Side-chain changes in a minibinder against tetratricopeptide repeat protein 26

The helical site on tetratricopeptide repeat protein 26 from gars (Lepisosteidae) mixes aliphatic side chains and tyrosines with acidic and basic groups. A binder has to cover the nonpolar surface closely while leaving the polar groups either a partner or access to water. All structures and outcomes described here are computed, and none rests on a binding measurement.

Target sequence: MNQKARLAWELYLKMETSSESFSLLQLIANDCYKMGQFYYSAKAFDVLERLDPSPEYWEGKRGACVGIFQLILAGREPRETLREVLPLLRNTGNPQVEYIIRALRKWAKDNRVSL

Starting binder sequence: DEPPREALRDFREFFRERGGAFRRVLRRADRDSRRALKRLILILAFLIEMFEEVVDDDDDDNEELAERFHEVIIRVVELIEEFLDFLERIIDSQ

Backbone model:
Amino acid sequence: MNQKARLAWELYLKMETSSESFSLLQLIANDCYKMGQFYYSAKAFDVLERLDPSPEYWEGKRGACVGIFQLILAGREPRETLREVLPLLRNTGNPQVEYIIRALRKWAKDNRVSL
Amino acid sequence: DEPPREALRDFREFFRERGGAFRRVLRRADRDSRRALKRLILILAFLIEMFEEVVDDDDDDNEELAERFHEVIIRVVELIEEFLDFLERIIDSQ
Repeated sequence: MNQKARLAWELYLKMETSSESFSLLQLIANDCYKMGQFYYSAKAFDVLERLDPSPEYWEGKRGACVGIFQLILAGREPRETLREVLPLLRNTGNPQVEYIIRALRKWAKDNRVSL
Repeated sequence: DEPPREALRDFREFFRERGGAFRRVLRRADRDSRRALKRLILILAFLIEMFEEVVDDDDDDNEELAERFHEVIIRVVELIEEFLDFLERIIDSQ
């Protein structure tokens, strides 16, 4: 393979493998969300956001974190899981997220959940 | 279908068995190739960690989730193997 063809193939391979792996992570994040597996969805969106900061991924993470809280309120998720929700929300800096964090902290205090 | 715990061990062994190749490529490959490989490793490590958490959760409702992680992990391993083999061939040709 000549030098230019080899370079073109190297660039293609880097782009294809990175793009496909990222798409697979997006797939698992969305599938977990649809399945109501909000904990795993939130964790996947957090990784996506760190790899490619985008409103879509932080919005997905926020929605999944709210979903975790709803499961906790419904008794379908251990209250201790709330400890993992707060760190996921703190790394955004969004004012609406700060309101959510305050609401979660108030709920935890009222329900004797250690954060 | 292999038991989820056996699959988890196989995925972790993949990292151990290929560790020398990873280190060699990460030391000798160009900057863009190293970055791409590191992203793949990070994604794979994350997926394996989540798969382990699913397996350890011992919840009857987790079978579909475990299967989904297993399928995705297999595909990511295939991508890493193809990329790693390609990069090693480039390094060996120098």

The 94-residue binder meets the target with its second and third helices. Each mutant is built on the best design so far and compared with it, and changes are carried forward only where stated.

The first mutant changes Val54 to Arg, Asn62 to His and Val72 to Ala. Val54 rests on target Tyr40 and hydrogen-bonds to it through the backbone, Asn62 grazes target Gln37, and Val72 grazes target Leu24 and Ile28. Predicted binding is much weaker. No reliable bound arrangement emerges, possibly because a charged arginine covers the tyrosine ring poorly.

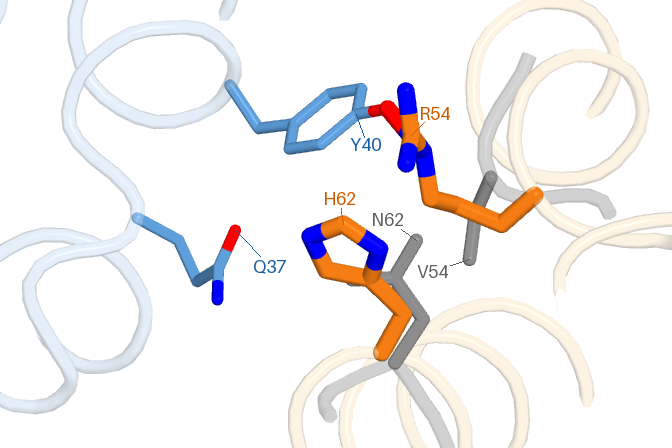
Val54 to Arg and Asn62 to His near target Gln37 and Tyr40, with old side chains gray, new ones orange and target residues blue. Each close-up shows one of several predicted models, with close polar atoms joined by dashes; some don't hold up in repeat predictions, and the text doesn't count them.

The next changes are Leu40 to Phe, Arg68 to Lys and Phe69 to Ser. Leu40 touches target Thr17, Arg68 touches target Ile28 and pairs with Asp31, and Phe69 covers target Ile28, Cys32 and Tyr40. The set is predicted to weaken binding greatly. The binder has no dependable placement, and serine probably leaves the nonpolar patch under the ring uncovered.

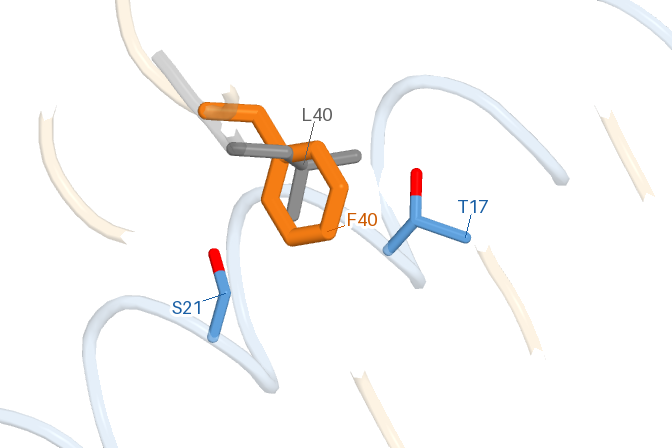
Leu40 to Phe, overlaid on the earlier pose, beside target Thr17 and Ser21.

Another mutant combines Arg39 to Leu, Ile43 to Val and Ile90 to Tyr. Arg39 and Ile43 lie against target Leu51, Ile43 also meets target Ser21, and Ile90 has no steady partner. Predicted binding is far weaker, with no trustworthy complex. Valine, one carbon smaller, may leave a gap at position 43.

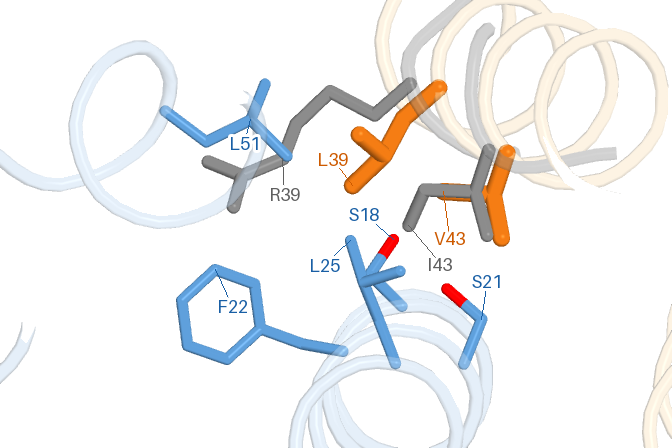
Ile43 to Val and Arg39 to Leu among target Ser21, Phe22, Leu25 and Leu51.

Arg39 to Lys comes with Phe83 to Glu and Phe86 to Ala. Arg39 meets target Leu51, Phe83 covers target Leu13 and Thr17, and Phe86 touches target Trp9. These changes are predicted to weaken binding. Glu83 lies against target Lys14, while Lys39 and Ala86 make only glancing contacts. Lost nonpolar packing seems to outweigh a new salt bridge from binder Arg89 to target Glu10, and Arg89 also nears the like-charged target Arg6.

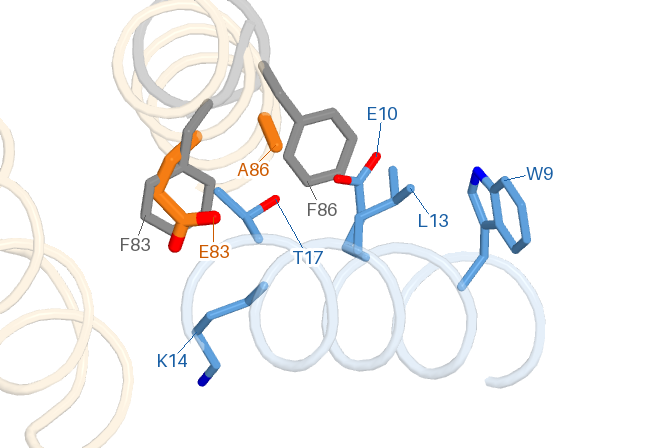
Phe83 to Glu and Phe86 to Ala opposite target Trp9, Glu10, Leu13, Lys14 and Thr17.

The following mutant changes Leu42 to Ile, Asp57 to Glu and Phe86 to Leu. Leu42 touches target Leu51, Phe86 touches target Trp9, and Asp57 has no consistent contact. Predicted binding is stronger, and all three changes are carried forward. Ile42 stays on target Leu51, Glu57 hydrogen-bonds to target Tyr40, and Leu86 settles against target Glu10 and Leu13. Glutamate's extra methylene plausibly supplies the reach, although no single change can be credited.

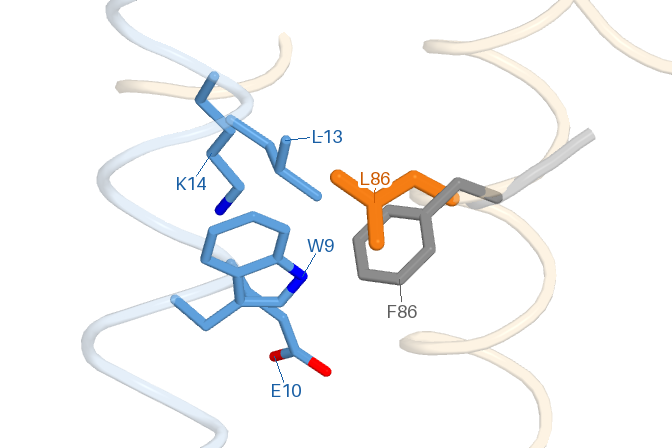
Phe86 to Leu beside target Trp9, Glu10, Leu13 and Lys14.

Phe46 to Met is tested with Leu65 to Val and Leu86 to Ala. Phe46 sits among target Leu25, Lys43, Ala44 and Val47, Leu65 meets target Met35, Gln37 and Tyr40, and Leu86 meets target Glu10 and Leu13. The mutant is predicted to weaken binding sharply. Its placement is uncertain, but trimming three nonpolar side chains may loosen both helices.

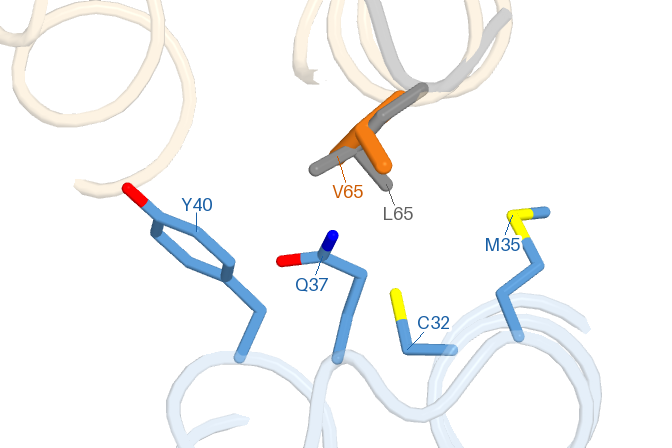
Leu65 to Val near target Cys32, Met35, Gln37 and Tyr40.

Arg39 to Leu, Met50 to Phe and Leu65 to Arg form the next set. Arg39 touches target Leu51, Met50 lies along target Tyr40 and Lys43, and Leu65 adjoins target Met35. Predicted binding is much weaker, and no clear binding mode appears. A partly buried charge at position 65 or a rigid ring at 50 could be responsible.

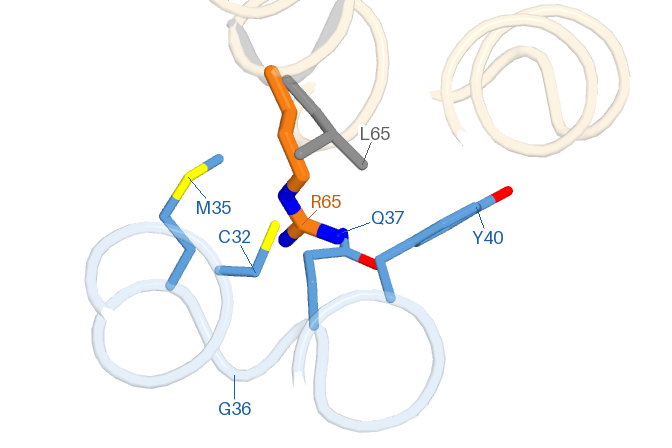
Leu65 to Arg, overlaid on the earlier pose, near target Cys32, Met35, Gln37 and Tyr40.

Another mutant changes Phe14 to Trp, Arg39 to Ile, Val54 to Leu and Ile90 to Glu. Phe14 lacks a steady contact, while the others touch target Leu51, Tyr40 and Glu10, respectively. The combination is predicted to strengthen binding and becomes the best design so far. Ile39 and Leu54 keep their packing partners, though without the backbone hydrogen bond at 54, and Trp14 stays off the interface. Glu90 forms a salt bridge with target Lys14, despite nearby Glu10. That pairing may help, as may new packing of binder Leu65 on target Cys32 and binder Val72 on target Ile28, although binder Glu53 and Phe69 slip off target Tyr40.

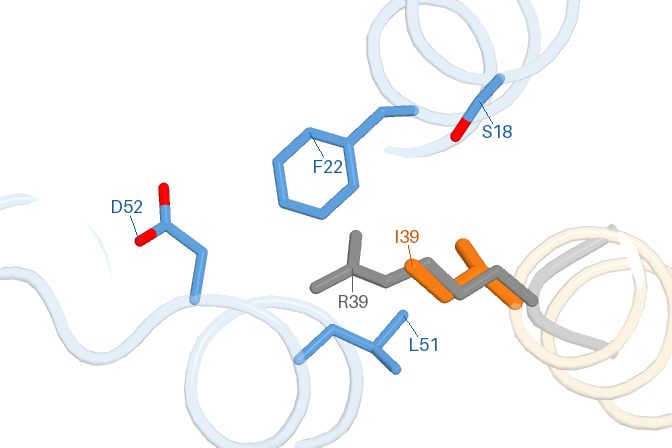
Arg39 to Ile near target Ser18, Phe22, Leu51 and Asp52.

Asp30 to Leu, Glu53 to Val, Arg68 to Gly and Phe69 to Val follow. Asp30 and Arg68 form salt bridges with target Lys14 and Asp31, Glu53 hydrogen-bonds to target Tyr39, and Phe69 covers target Ile28 and Cys32. Predicted binding is far weaker, with no reliable pose. The new side chains cannot make those polar links, and glycine may also destabilize the third helix.

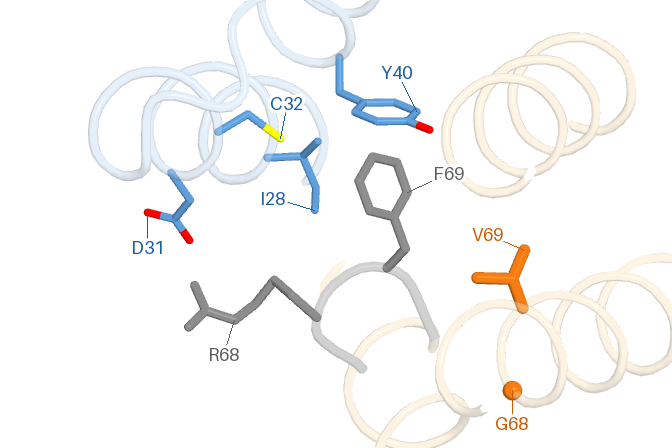
Phe69 to Val and Arg68 to Gly, overlaid on the earlier pose, with target Ile28, Asp31 and Cys32.

The next mutant carries Ile48 to Val, Ala66 to Arg, Val72 to Ala and Glu82 to Met. Only Val72 has steady contacts, with target Leu24 and Ile28. Predicted binding is weaker. Ala72 scarcely reaches that pair, and binder Ile43 and Phe83 lose target Leu25 and Thr17, respectively. Alanine looks too small here, though the other changes could act through the fold.

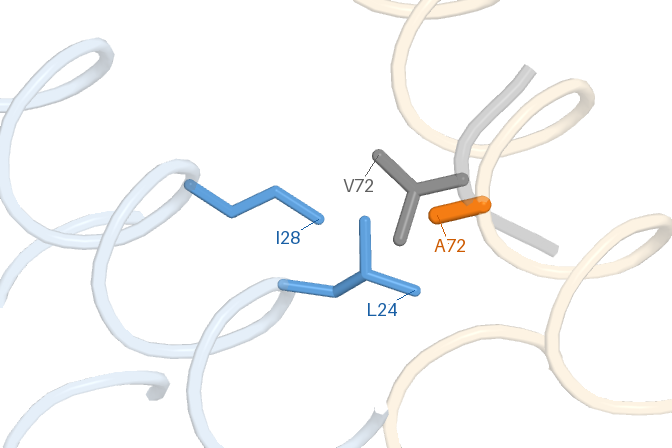
Val72 to Ala opposite target Leu24 and Ile28.

Ile48 to Val and Glu82 to Met, both off the interface, recur with Ala36 to Phe, where alanine just brushes target Ser18. This set is predicted to weaken binding. Phe36 covers target Met15 and Ser18, and binder Leu87 reaches target Lys14, but binder Asp30 and Asn62 lose their polar links to target Lys14 and Gln37. The contacts do not settle the cause, which may lie with the two recurring changes.

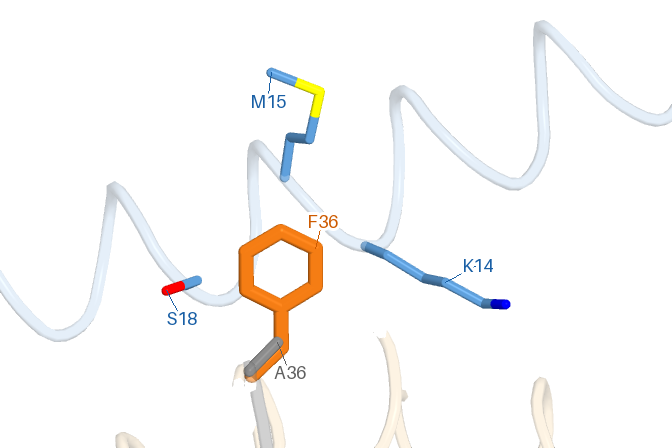
Ala36 to Phe beside target Lys14, Met15 and Ser18.

Leu40 to Ser, Leu54 to Phe and Leu65 to Ser are tried together. Leu40 touches target Thr17, Leu54 touches target Tyr40, and Leu65 sits among target Cys32, Met35, Gln37 and Tyr40. Predicted binding is much weaker, and the complex is poorly defined. Small polar serines probably cannot replace the packing of leucine.

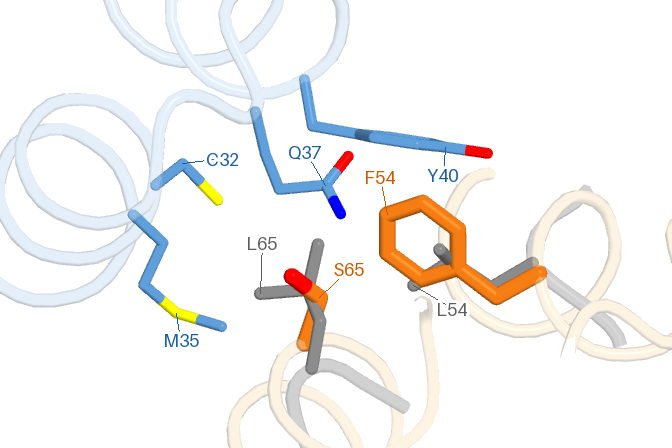
Leu65 to Ser and Leu54 to Phe, overlaid on the earlier pose, near target Met35, Gln37 and Tyr40.

Another set comprises Leu47 to Tyr, Met50 to Val and Leu65 to Phe. Leu47 skims target Leu25 and Ile28, while Met50 and Leu65 both contact target Tyr40. The changes are predicted to weaken binding greatly. No dependable pose results; the rings may crowd the interface, and valine may lack methionine's reach.

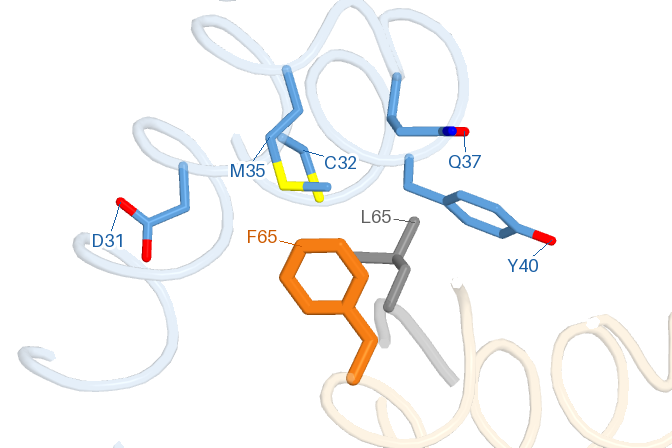
Leu65 to Phe among target Asp31, Cys32, Met35, Gln37 and Tyr40.

Phe46 to Ile, Met50 to Tyr and Leu54 to Gln alter successive turns of the second helix, whose side chains cover target Val47, Ala44, Lys43 and Tyr40. Predicted binding is far weaker, leaving the binder's position unresolved. Altered shape and added polarity around target Tyr40 are plausible causes.

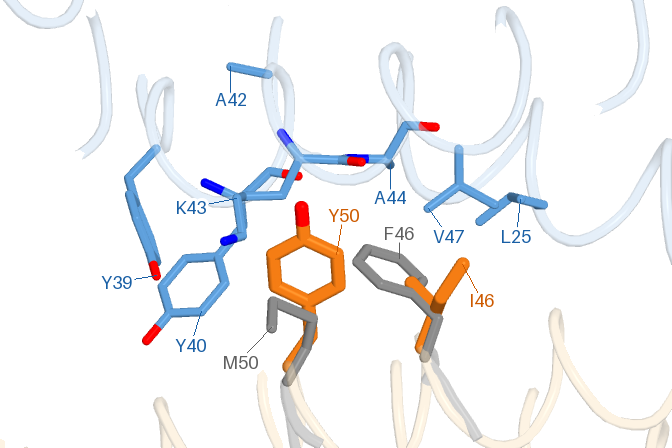
Phe46 to Ile and Met50 to Tyr, overlaid on the earlier pose, against target Tyr40, Lys43, Ala44 and Val47.

The next mutant changes Ile42 to Ala, Glu53 to Asp, Arg75 to Leu and Leu79 to Ile. Ile42 touches target Leu51, Glu53 hydrogen-bonds to target Tyr39, Arg75 pairs with target Glu20, and Leu79 covers target Thr17, Glu20 and Ser21. It is predicted to weaken binding severely. With no credible pose, the missing salt bridge and shorter reach at 42 and 53 remain tentative explanations.

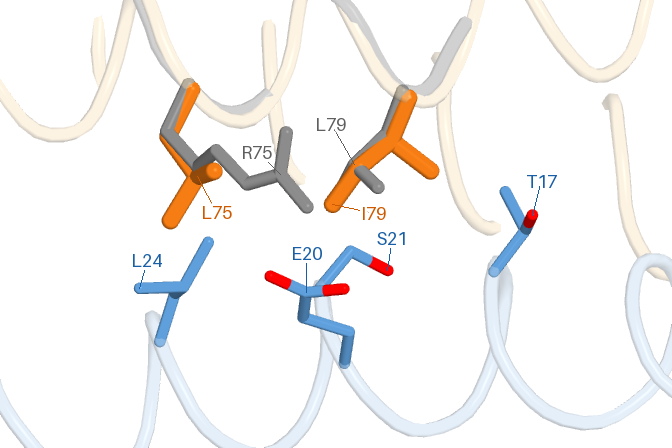
Leu79 to Ile and Arg75 to Leu, overlaid on the earlier pose, opposite target Thr17, Glu20, Ser21 and Leu24.

Ala36 to Phe is now combined with Leu40 to Ile and Phe46 to Ala. Ala36 grazes target Ser18, Leu40 touches target Thr17, and Phe46 sits among target Leu25, Lys43, Ala44 and Val47. Predicted binding is stronger, and all three changes are kept. Phe36 covers target Lys14, Met15 and Ser18, Ile40 spans target Thr17, Ser18 and Ser21, and Ala46 retains only target Val47. Binder Leu47 now packs against target Leu25 and Ile28, and binder Met50 reaches target Ala44, although binder Asp30 loses its salt bridge and binder Leu65 leaves target Tyr40. Removing the ring at 46 may let its neighbors settle closer. Phe36 also occurs in a mutant with weaker predicted binding, so its value probably depends on context.

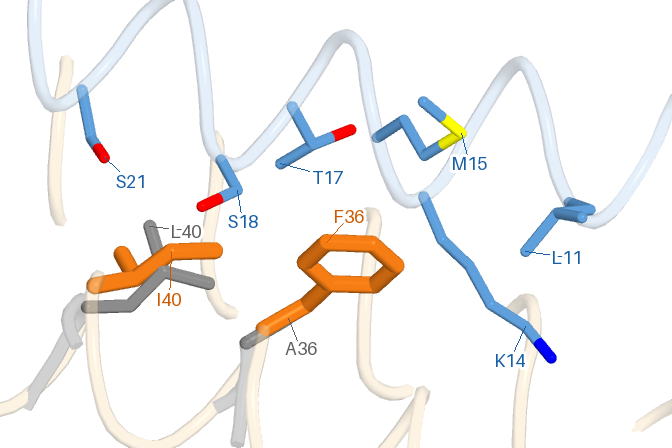
Leu40 to Ile and Ala36 to Phe beside target Lys14, Met15, Thr17, Ser18 and Ser21.

Ile39 to Met, Ile40 to Ser, Glu57 to Leu and Phe69 to Trp come next. Ile39 touches target Leu51, Ile40 spans target Thr17, Ser18 and Ser21, Glu57 hydrogen-bonds to target Tyr40, and Phe69 covers target Ile28 and Cys32. Predicted binding is much weaker, with no settled pose. Lost packing at 40, a lost hydrogen bond at 57 and an oversized ring at 69 could each contribute.

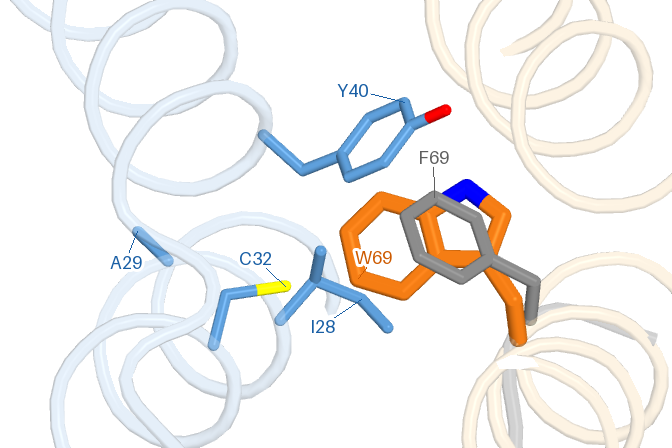
Phe69 to Trp, overlaid on the earlier pose, near target Ile28, Ala29, Cys32 and Tyr40.

A further mutant changes Ile42 to Ala, Phe69 to Tyr and Leu87 to His. Ile42 touches target Leu51, Phe69 covers target Ile28 and Cys32, and Leu87 brushes target Lys14. The set is predicted to weaken binding greatly. The binder cannot be placed reliably, perhaps because the tyrosine hydroxyl is buried without a partner or alanine uncovers target Leu51.

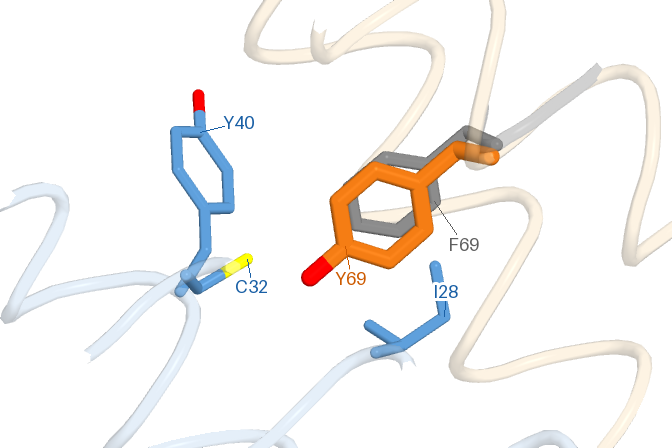
Phe69 to Tyr, overlaid on the earlier pose, near target Ile28, Cys32 and Tyr40.

The best design overall carries Trp14, Phe36, Ile39, Ile40, Ile42, Ala46, Leu54, Glu57, Leu86 and Glu90. Its predicted binding is much stronger than that of the starting binder, and its interface is modelled with confidence.

Final binder sequence: DEPPREALRDFREWFRERGGAFRRVLRRADRDSRRFLKIIIIILAALIEMFEELVDEDDDDNEELAERFHEVIIRVVELIEEFLDLLEREIDSQ

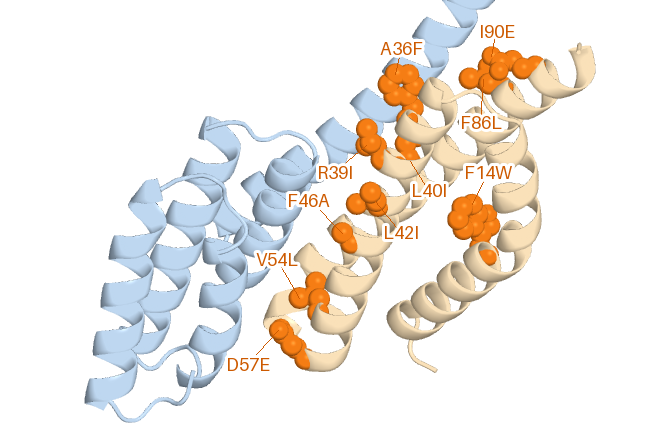
The whole final complex, with the target pale blue, the binder pale orange and side chains that differ from the start as orange spheres.

The predictions favor a closely fitted nonpolar core, although no change is tested alone and each preference is therefore an inference. On the binder's second helix, they favor isoleucines at 39, 42 and 43 around target Leu51, and Phe36 and Ile40 along the target stretch from Lys14 to Ser21. In that setting alanine suffices at 46, with Leu47 on target Leu25 and Ile28, and Met50 and Leu54 on target Tyr40. On the third helix, they favor Leu65, Phe69 and Val72 over target Met35, Cys32 and Ile28, and Leu79, Phe83 and Leu86 over target Thr17 and Leu13.

Around this core, the predictions favor long polar side chains on the binder: Glu53 and Glu57 for target Tyr39 and Tyr40, Arg68 and Arg75 for target Asp31 and Glu20, and Glu90 for target Lys14. They disfavor sets that place serine at binder position 40 or alanine at 42 or 72. Most consistently, they disfavor replacing binder Met50, Leu65 or Phe69, since every mutant that does so, with a smaller, larger or more polar residue, has much weaker predicted binding.